Biochemist: The target is the plasmid-maintenance system killer protein from Ligilactobacillus salivarius: MELTFADKNTEMIYKKKFSKKIPHQIQKTAYKKLALLDEADSVGDLKAIPSNRLEFLKGSMKGGKKNKYSIRVNKQYRILFEYIADMFCNVELVDYHI

The starting minibinder is: NDEEEAIIRELREVADEVRRKFKGDSEINEIIARLMRASNLAEMEPRLLELMRVLQEAASGKKSGVSPAELSELLKRLKKVFKALQRLRRQ

In silico complex, binder last:
């Protein structure tokens, strides 16, 4: 399945390029999770893997009308995305530390 | 070029069908207007994605009389255009 990215750092990680913004250890784990998105046929495939801790987040931090999914990279980082027309869109690695 | 022109033609045709099936939906019509006023492929791509998002949400919200099958076909055609735009932008 083809991916679209919300930011350049996430796209660089997907392409196995070094990003200065994100710790190297996190980039390795994030790459593995991005590869899961690439191979998935639907959101259901992601939900079937418990370590993803798939969540549906109602609304965005701004704009309010975007419904995003979240999967876990580690205790601090998650990957957010939209699921539109069977595509994973606006894929973004975010610091989700609360 | 010929590929770009064919893609824009298909987009226009699908957008016209969406406008007819969602007649009176001001949000969808506004998005289509912005999409068709895009001056380059870089502007067009995110606006097309926005249209696809809103159409998909309309199906789940029971906002129109458009059947699930009709909506699925429209989204499939739009997805094909979206992927073609992405390929052209990468060149």
């Amino acid at each position: 399945m083809e991916l679209t990215f919300a930011d350049k750092n996430t796209e660089m990680i997907y392409k196995k390029k070094f990003s200065k913004k994100i710790p190297h250890q996190i980039q390795k784990t994030a790459y593995k999770k991005l590869a899961l998105l690439d191979e998935a046929d639907s959101v259901g495939d992601l939900k079937a893997i418990p370590s993803n801790r798939l969540e549906f987040l109602k609304g965005s931090m701004k704009g309010g009308k975007k419904n995003k999914y979240s999967i876990r990279v580690n205790k601090q980082y998650r990957i957010l995305f939209e699921y539109i027309a069977d595509m994973f869109c606006n894929v973004e690695l975010v610091d989700y530390h609360i | 070029n010929d590929e770009e022109e064919a893609i824009i033609r298909e987009l226009r045709e699908v957008a016209d069908e969406v406008r007819r099936k969602f007649k009176g939906d001001s949000e969808i019509n506004e998005i289509i207007a912005r999409l068709m006023r895009a001056s380059n492929l870089a502007e067009m791509e995110p606006r097309l994605l926005e249209l696809m998002r809103v159409l998909q949400e309309a199906a789940s919200g029971k906002k129109s009389g458009v059947s699930p099958a009709e909506l699925s076909e429209l989204l499939k055609r739009l997805k094909k255009v979206f992927k073609a735009l992405q390929r052209l932008r990468r060149q």

Nothing here is measured, and every structure and effect on binding is a model's prediction.

In the first step, is binding preserved, improved or reduced by the binder replacement Q86Y?

Structural biologist: Improved, the model predicts. Gln86, on binder helix 4, only grazes the target's Glu2 and Thr4. Tyr86 rests against Thr4 and hydrogen-bonds to the target backbone at Phe5, so a ring with a polar tip seems to suit this strand. Binder Lys83 also gains a salt bridge to target Glu2 and contact with Met87, while binder Arg90 pairs with target Glu11. This becomes the parent sequence.

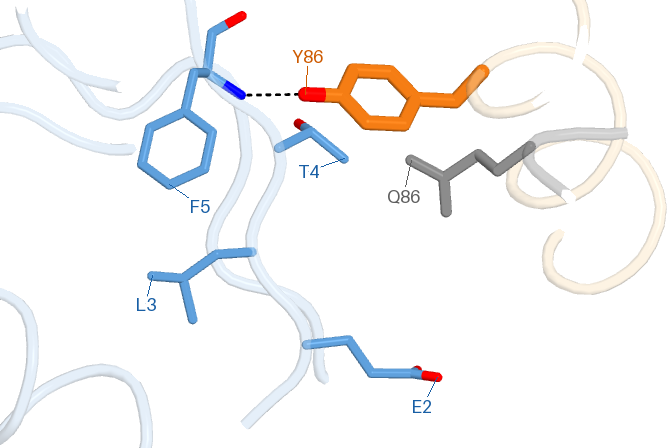
Q86Y beside target Glu2, Leu3, Thr4 and Phe5, with the old side chain gray, the new one orange and target residues blue. Dashes in these pictures mark polar contacts in a single prediction; the discussion ignores those that don't recur across predictions.

Biochemist: Gain, loss or no change from F82I?

Structural biologist: A large predicted loss. Binder Phe82, on helix 4, lies against the target's Thr4 and Met87. The isoleucine variant has no reliable modelled placement, so its contacts are unknown. A shorter, branched side chain may be unable to cover the same surface.

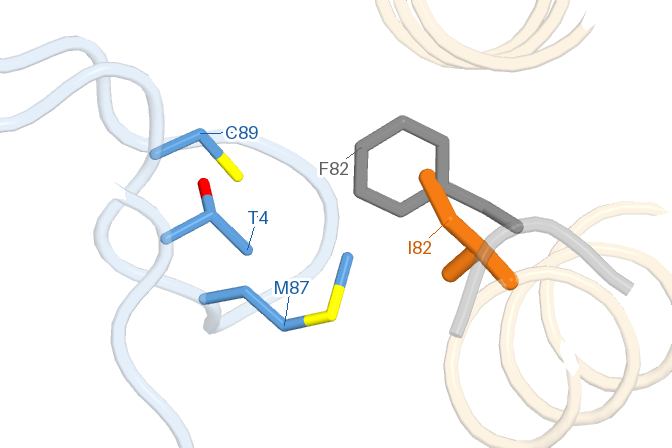
F82I with target Thr4, Met87 and Cys89.

Biochemist: Tell me whether R90N affects how the binder holds the target.

Structural biologist: It seems to: predicted binding weakens. Arg90, near the end of binder helix 4, forms a salt bridge with Glu11 on a target helix. Asparagine is shorter and neutral, and hardly reaches that glutamate.

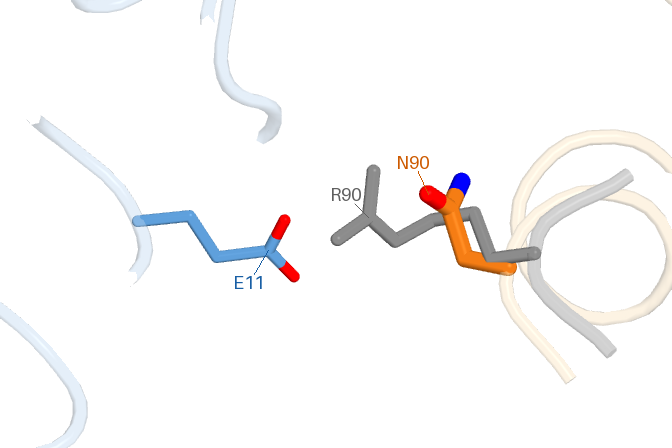
R90N with target Glu11.

Biochemist: What is the net effect of putting Q56L into the parent sequence?

Structural biologist: A large net loss in computed binding. Gln56, on binder helix 3, hydrogen-bonds to the target backbone at Tyr83 and Ala85 while leaning on Ile84. Leucine keeps the Ile84 contact, but its side chain cannot make hydrogen bonds, which probably explains the drop.

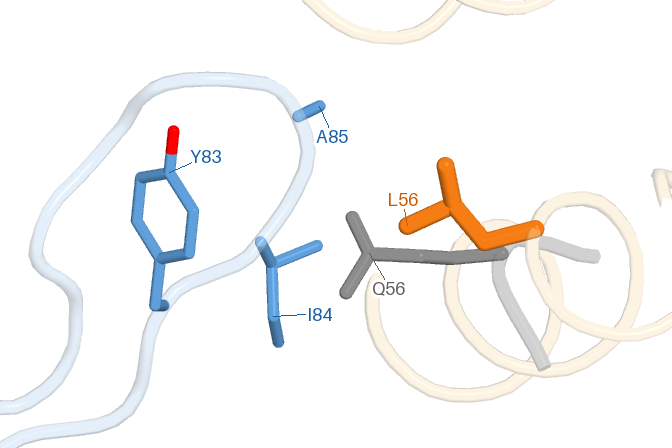
Q56L with target Tyr83, Ile84 and Ala85.

Biochemist: If we make N29Q, do we lose affinity?

Structural biologist: No, predicted affinity stays about the same. Position 29 is on binder helix 2, where neither asparagine nor glutamine makes lasting contact with the target. The replacement is not carried forward.

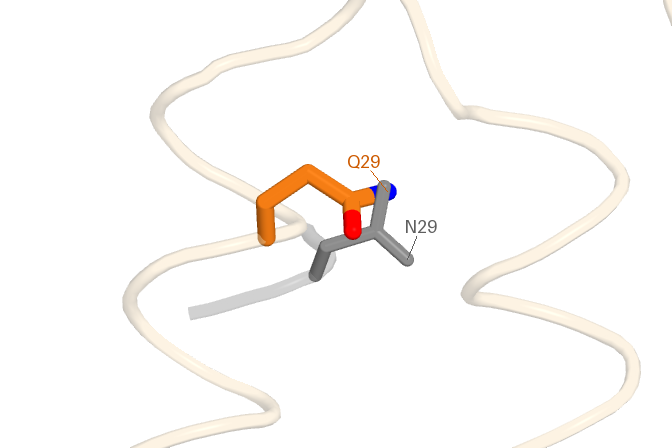
N29Q, with no target residue close enough to draw.

Biochemist: Tell me plainly whether K79W helps or harms binding.

Structural biologist: It harms it badly in the prediction. Lys79, on binder helix 4, pairs with target Glu2, hydrogen-bonds to the backbone of Ala85 and lies along Met87. The model cannot place the tryptophan variant with confidence, so I can only infer that a bulky, neutral ring substitutes poorly for a flexible, charged chain.

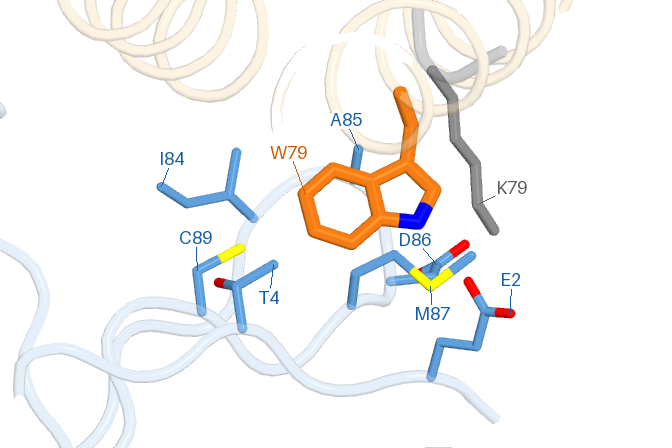
K79W with target residues including Glu2, Ala85 and Met87.

Biochemist: Is binding preserved, improved or reduced following R90I?

Structural biologist: Greatly reduced, by the model's estimate. Binder Arg90 loses its salt bridge to target Glu11, and isoleucine finds no stable contact in exchange. As with asparagine, the missing charge and reach are the likely cause.

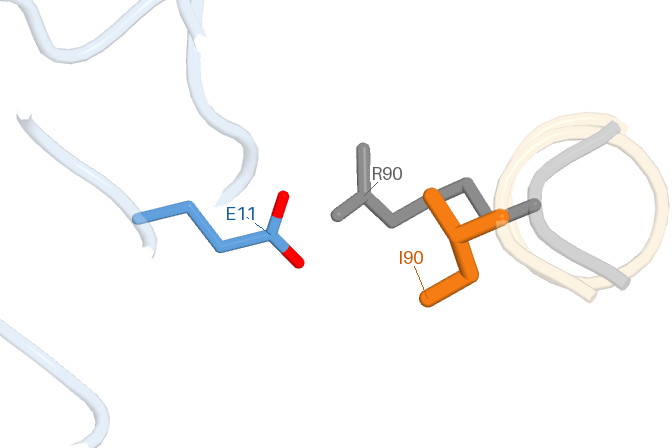
R90I with target Glu11.

Biochemist: Does the K79Y step bring a gain, a loss or no change?

Structural biologist: A large computed loss. Tyrosine sits against target Met87 and Cys89, but gives up the lysine's salt bridge to Glu2 and hydrogen bond to Ala85. Binder Lys83 also loses contact with target Met87. Aromatic packing apparently cannot make up for those interactions.

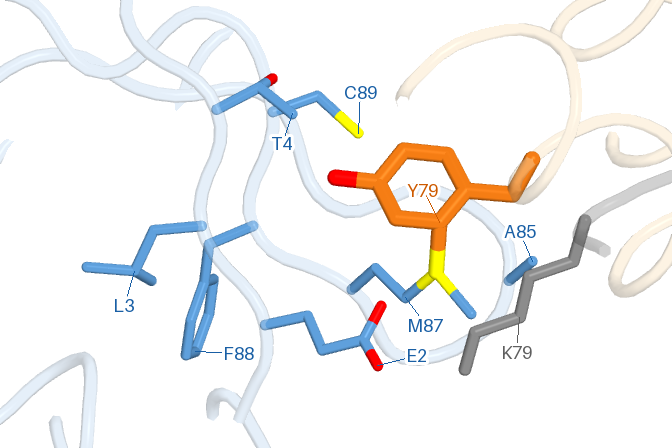
K79Y with target residues including Glu2, Ala85, Met87 and Cys89.

Biochemist: Does Q56E affect binding?

Structural biologist: It appears to: modelled binding weakens. Glutamate keeps the hydrogen bond to target Ala85, but loses the one to Tyr83 and the packing against Ile84. Glutamine's amide can both donate and accept hydrogen bonds, whereas charged glutamate only accepts, and this stretch of backbone may need both.

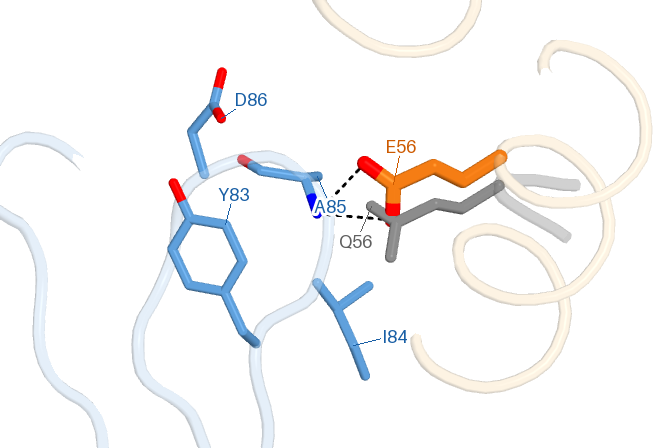
Q56E with target Tyr83, Ile84, Ala85 and Asp86.

Biochemist: What is the net effect when the parent sequence takes R53I?

Structural biologist: A net loss in predicted binding. Arg53, on binder helix 3, forms a salt bridge with target Glu82 and rests on Ile84. Isoleucine retains only the Ile84 contact, and binder Leu49 also loses its packing against target Cys89. The charge pair probably contributes something that hydrophobic contact alone does not.

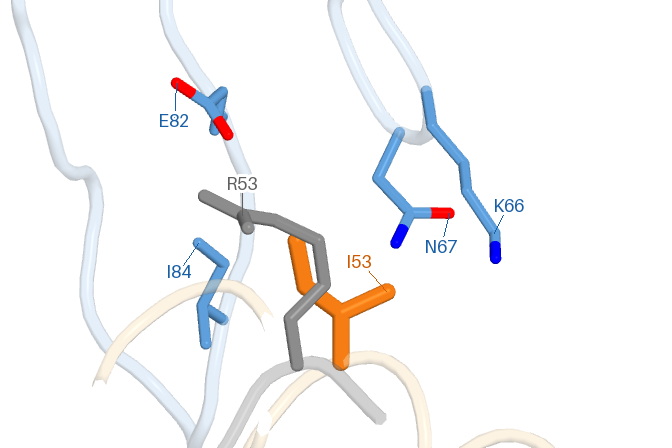
R53I with target Lys66, Asn67, Glu82 and Ile84.

Biochemist: If we make F82M, does affinity fall?

Structural biologist: Yes, it is expected to fall sharply. Methionine still meets target Met87 but lacks the phenylalanine's contact with Thr4. Taken with the isoleucine result, this suggests that binder position 82 needs the ring's broad, flat shape as well as its hydrophobicity.

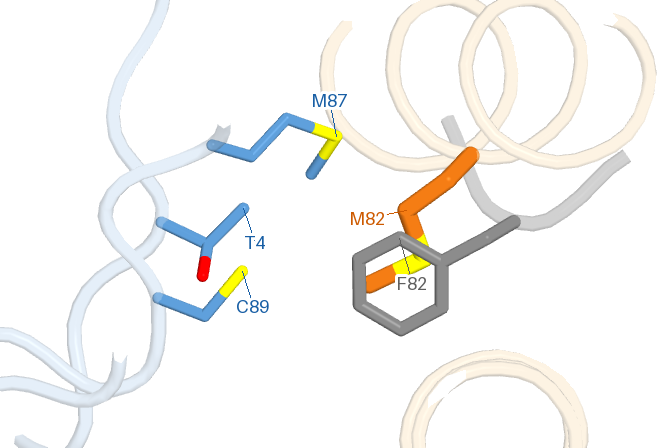
F82M with target Thr4, Met87 and Cys89.

Biochemist: Plainly, does K83L help or harm?

Structural biologist: It helps predicted binding. Lys83, on binder helix 4, lies against target Glu2 and Met87 and makes a salt bridge with Glu2. Leucine keeps both packing contacts, and binder Arg87 now pairs with Glu2 instead. The gain may come from placing a more hydrophobic side chain by Met87 while a neighbour supplies the charge. K83L joins Q86Y in the parent sequence.

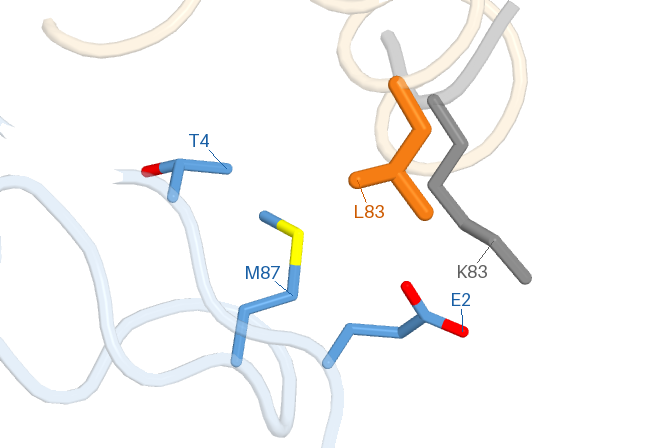
K83L with target Glu2, Thr4 and Met87.

Biochemist: With R53A, is binding preserved, improved or reduced?

Structural biologist: Reduced, according to the model. Alanine still touches target Ile84 and removes the arginine's close approach to the like-charged target Lys66, while binder Met52 gains contact with target Met87. But the salt bridge to target Glu82 is gone again, which seems to outweigh those benefits.

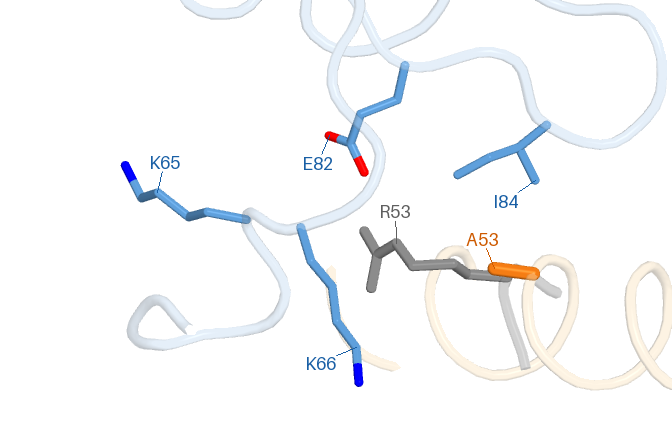
R53A with target Lys65, Lys66, Glu82 and Ile84.

Biochemist: Gain, loss or no change from Q56E, now that the parent sequence carries Leu83?

Structural biologist: A predicted loss, as before. Of the glutamine's contacts with target Tyr83, Ile84 and Ala85, only the backbone hydrogen bond to Ala85 survives. The replacement on helix 4 does not seem to relax the preference for an amide here.

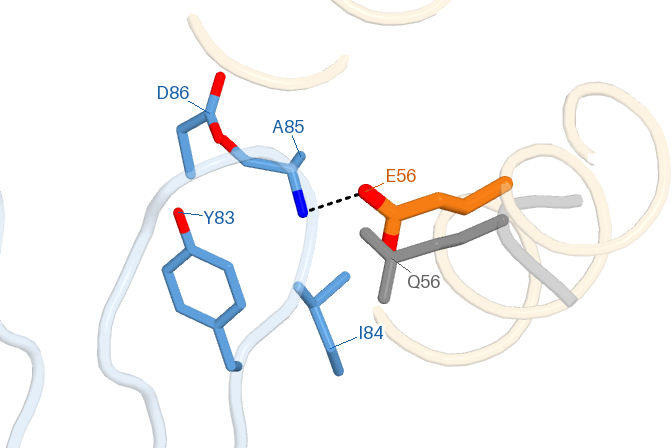
Q56E with target Tyr83, Ile84, Ala85 and Asp86.

Biochemist: Tell me whether M52F makes a difference.

Structural biologist: It seems to: computed binding weakens greatly. Met52, on binder helix 3, rests against target Ile84. Phenylalanine touches both Ile84 and Ala85, but binder Gln56 loses its hydrogen bond to target Tyr83 and its contact with Ile84. The rigid ring probably crowds that glutamine, one helical turn away.

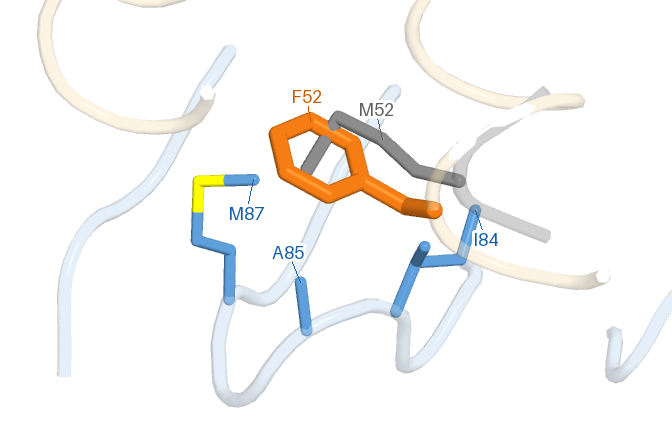
M52F with target Ile84, Ala85 and Met87.

Biochemist: What is the net effect of the P68A step?

Structural biologist: Essentially none is predicted. Neither proline nor alanine at this position on binder helix 4 engages the target consistently, and the parent sequence stays as it is.

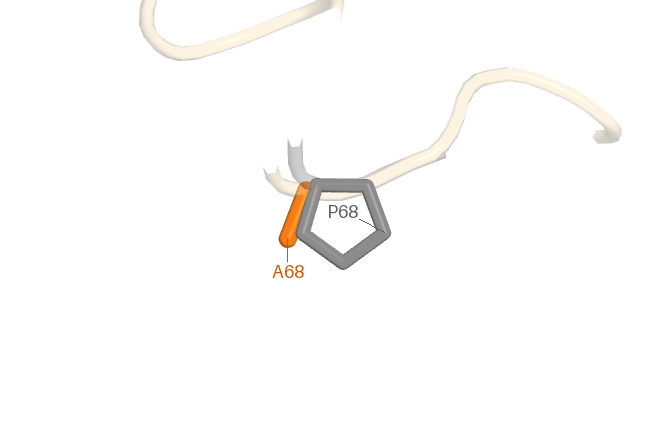
P68A, with no target residue close enough to draw.

Biochemist: Do we lose affinity with L49I?

Structural biologist: Yes, modelled affinity falls. Leu49, on binder helix 3, fits against target Ile84 and Cys89, whereas isoleucine only brushes those two and Asn90. Binder Met52 gains contact with target Met87, but binder Gln56 loses its packing against Ile84. Moving the branch nearer the backbone seems to spoil the fit despite the unchanged size.

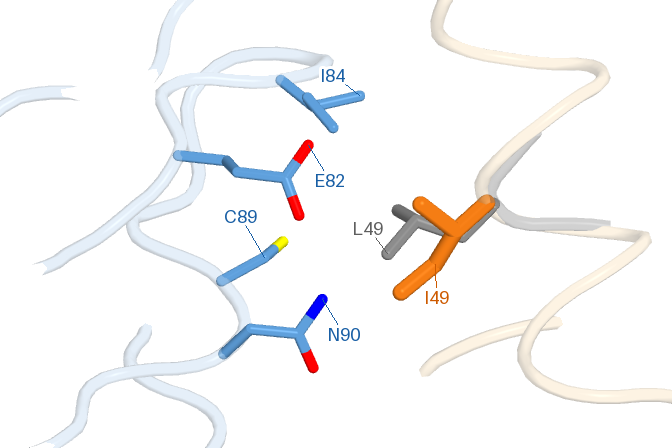
L49I with target Glu82, Ile84, Cys89 and Asn90.

Biochemist: Which design comes out best overall?

Structural biologist: Q86Y+K83L, which is predicted to bind far better than the starting design and has a confidently modelled interface. Its sequence is: NDEEEAIIRELREVADEVRRKFKGDSEINEIIARLMRASNLAEMEPRLLELMRVLQEAASGKKSGVSPAELSELLKRLKKVFLALYRLRRQ

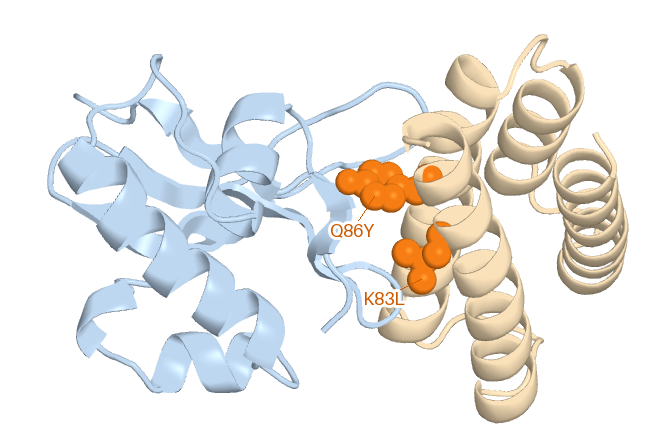
The whole final complex, with the target pale blue, the binder pale orange and the side chains that differ from the start as orange spheres.

Biochemist: So what does this target want from a binder?

Structural biologist: The predictions favor two helices laid against its strands and adjoining loops. On binder helix 3, they favor Leu49 and a flexible Met52 against target Ile84, a positive Arg53 for target Glu82, and the Gln56 amide for the target backbone at Tyr83 and Ala85.

On binder helix 4, they favor Lys79 reaching the target's Ala85 backbone, aromatic Phe82 and hydrophobic Leu83 against target Met87, and Tyr86 covering target Thr4 while bonding to the Phe5 backbone. Binder Arg87 supplies the charge for target Glu2. Binder Arg90 is also preferred to both replacements tried, although its bridge to target Glu11 is not among the final modelled contacts.

The predictions argue against aromatic rings at binder positions 52 and 79, removing the ring at 82, isoleucine at 49, leucine or glutamate at 56, and giving up the positive charge at 53 or 90. Added hydrophobicity looks most useful where the target's polar groups still find a partner.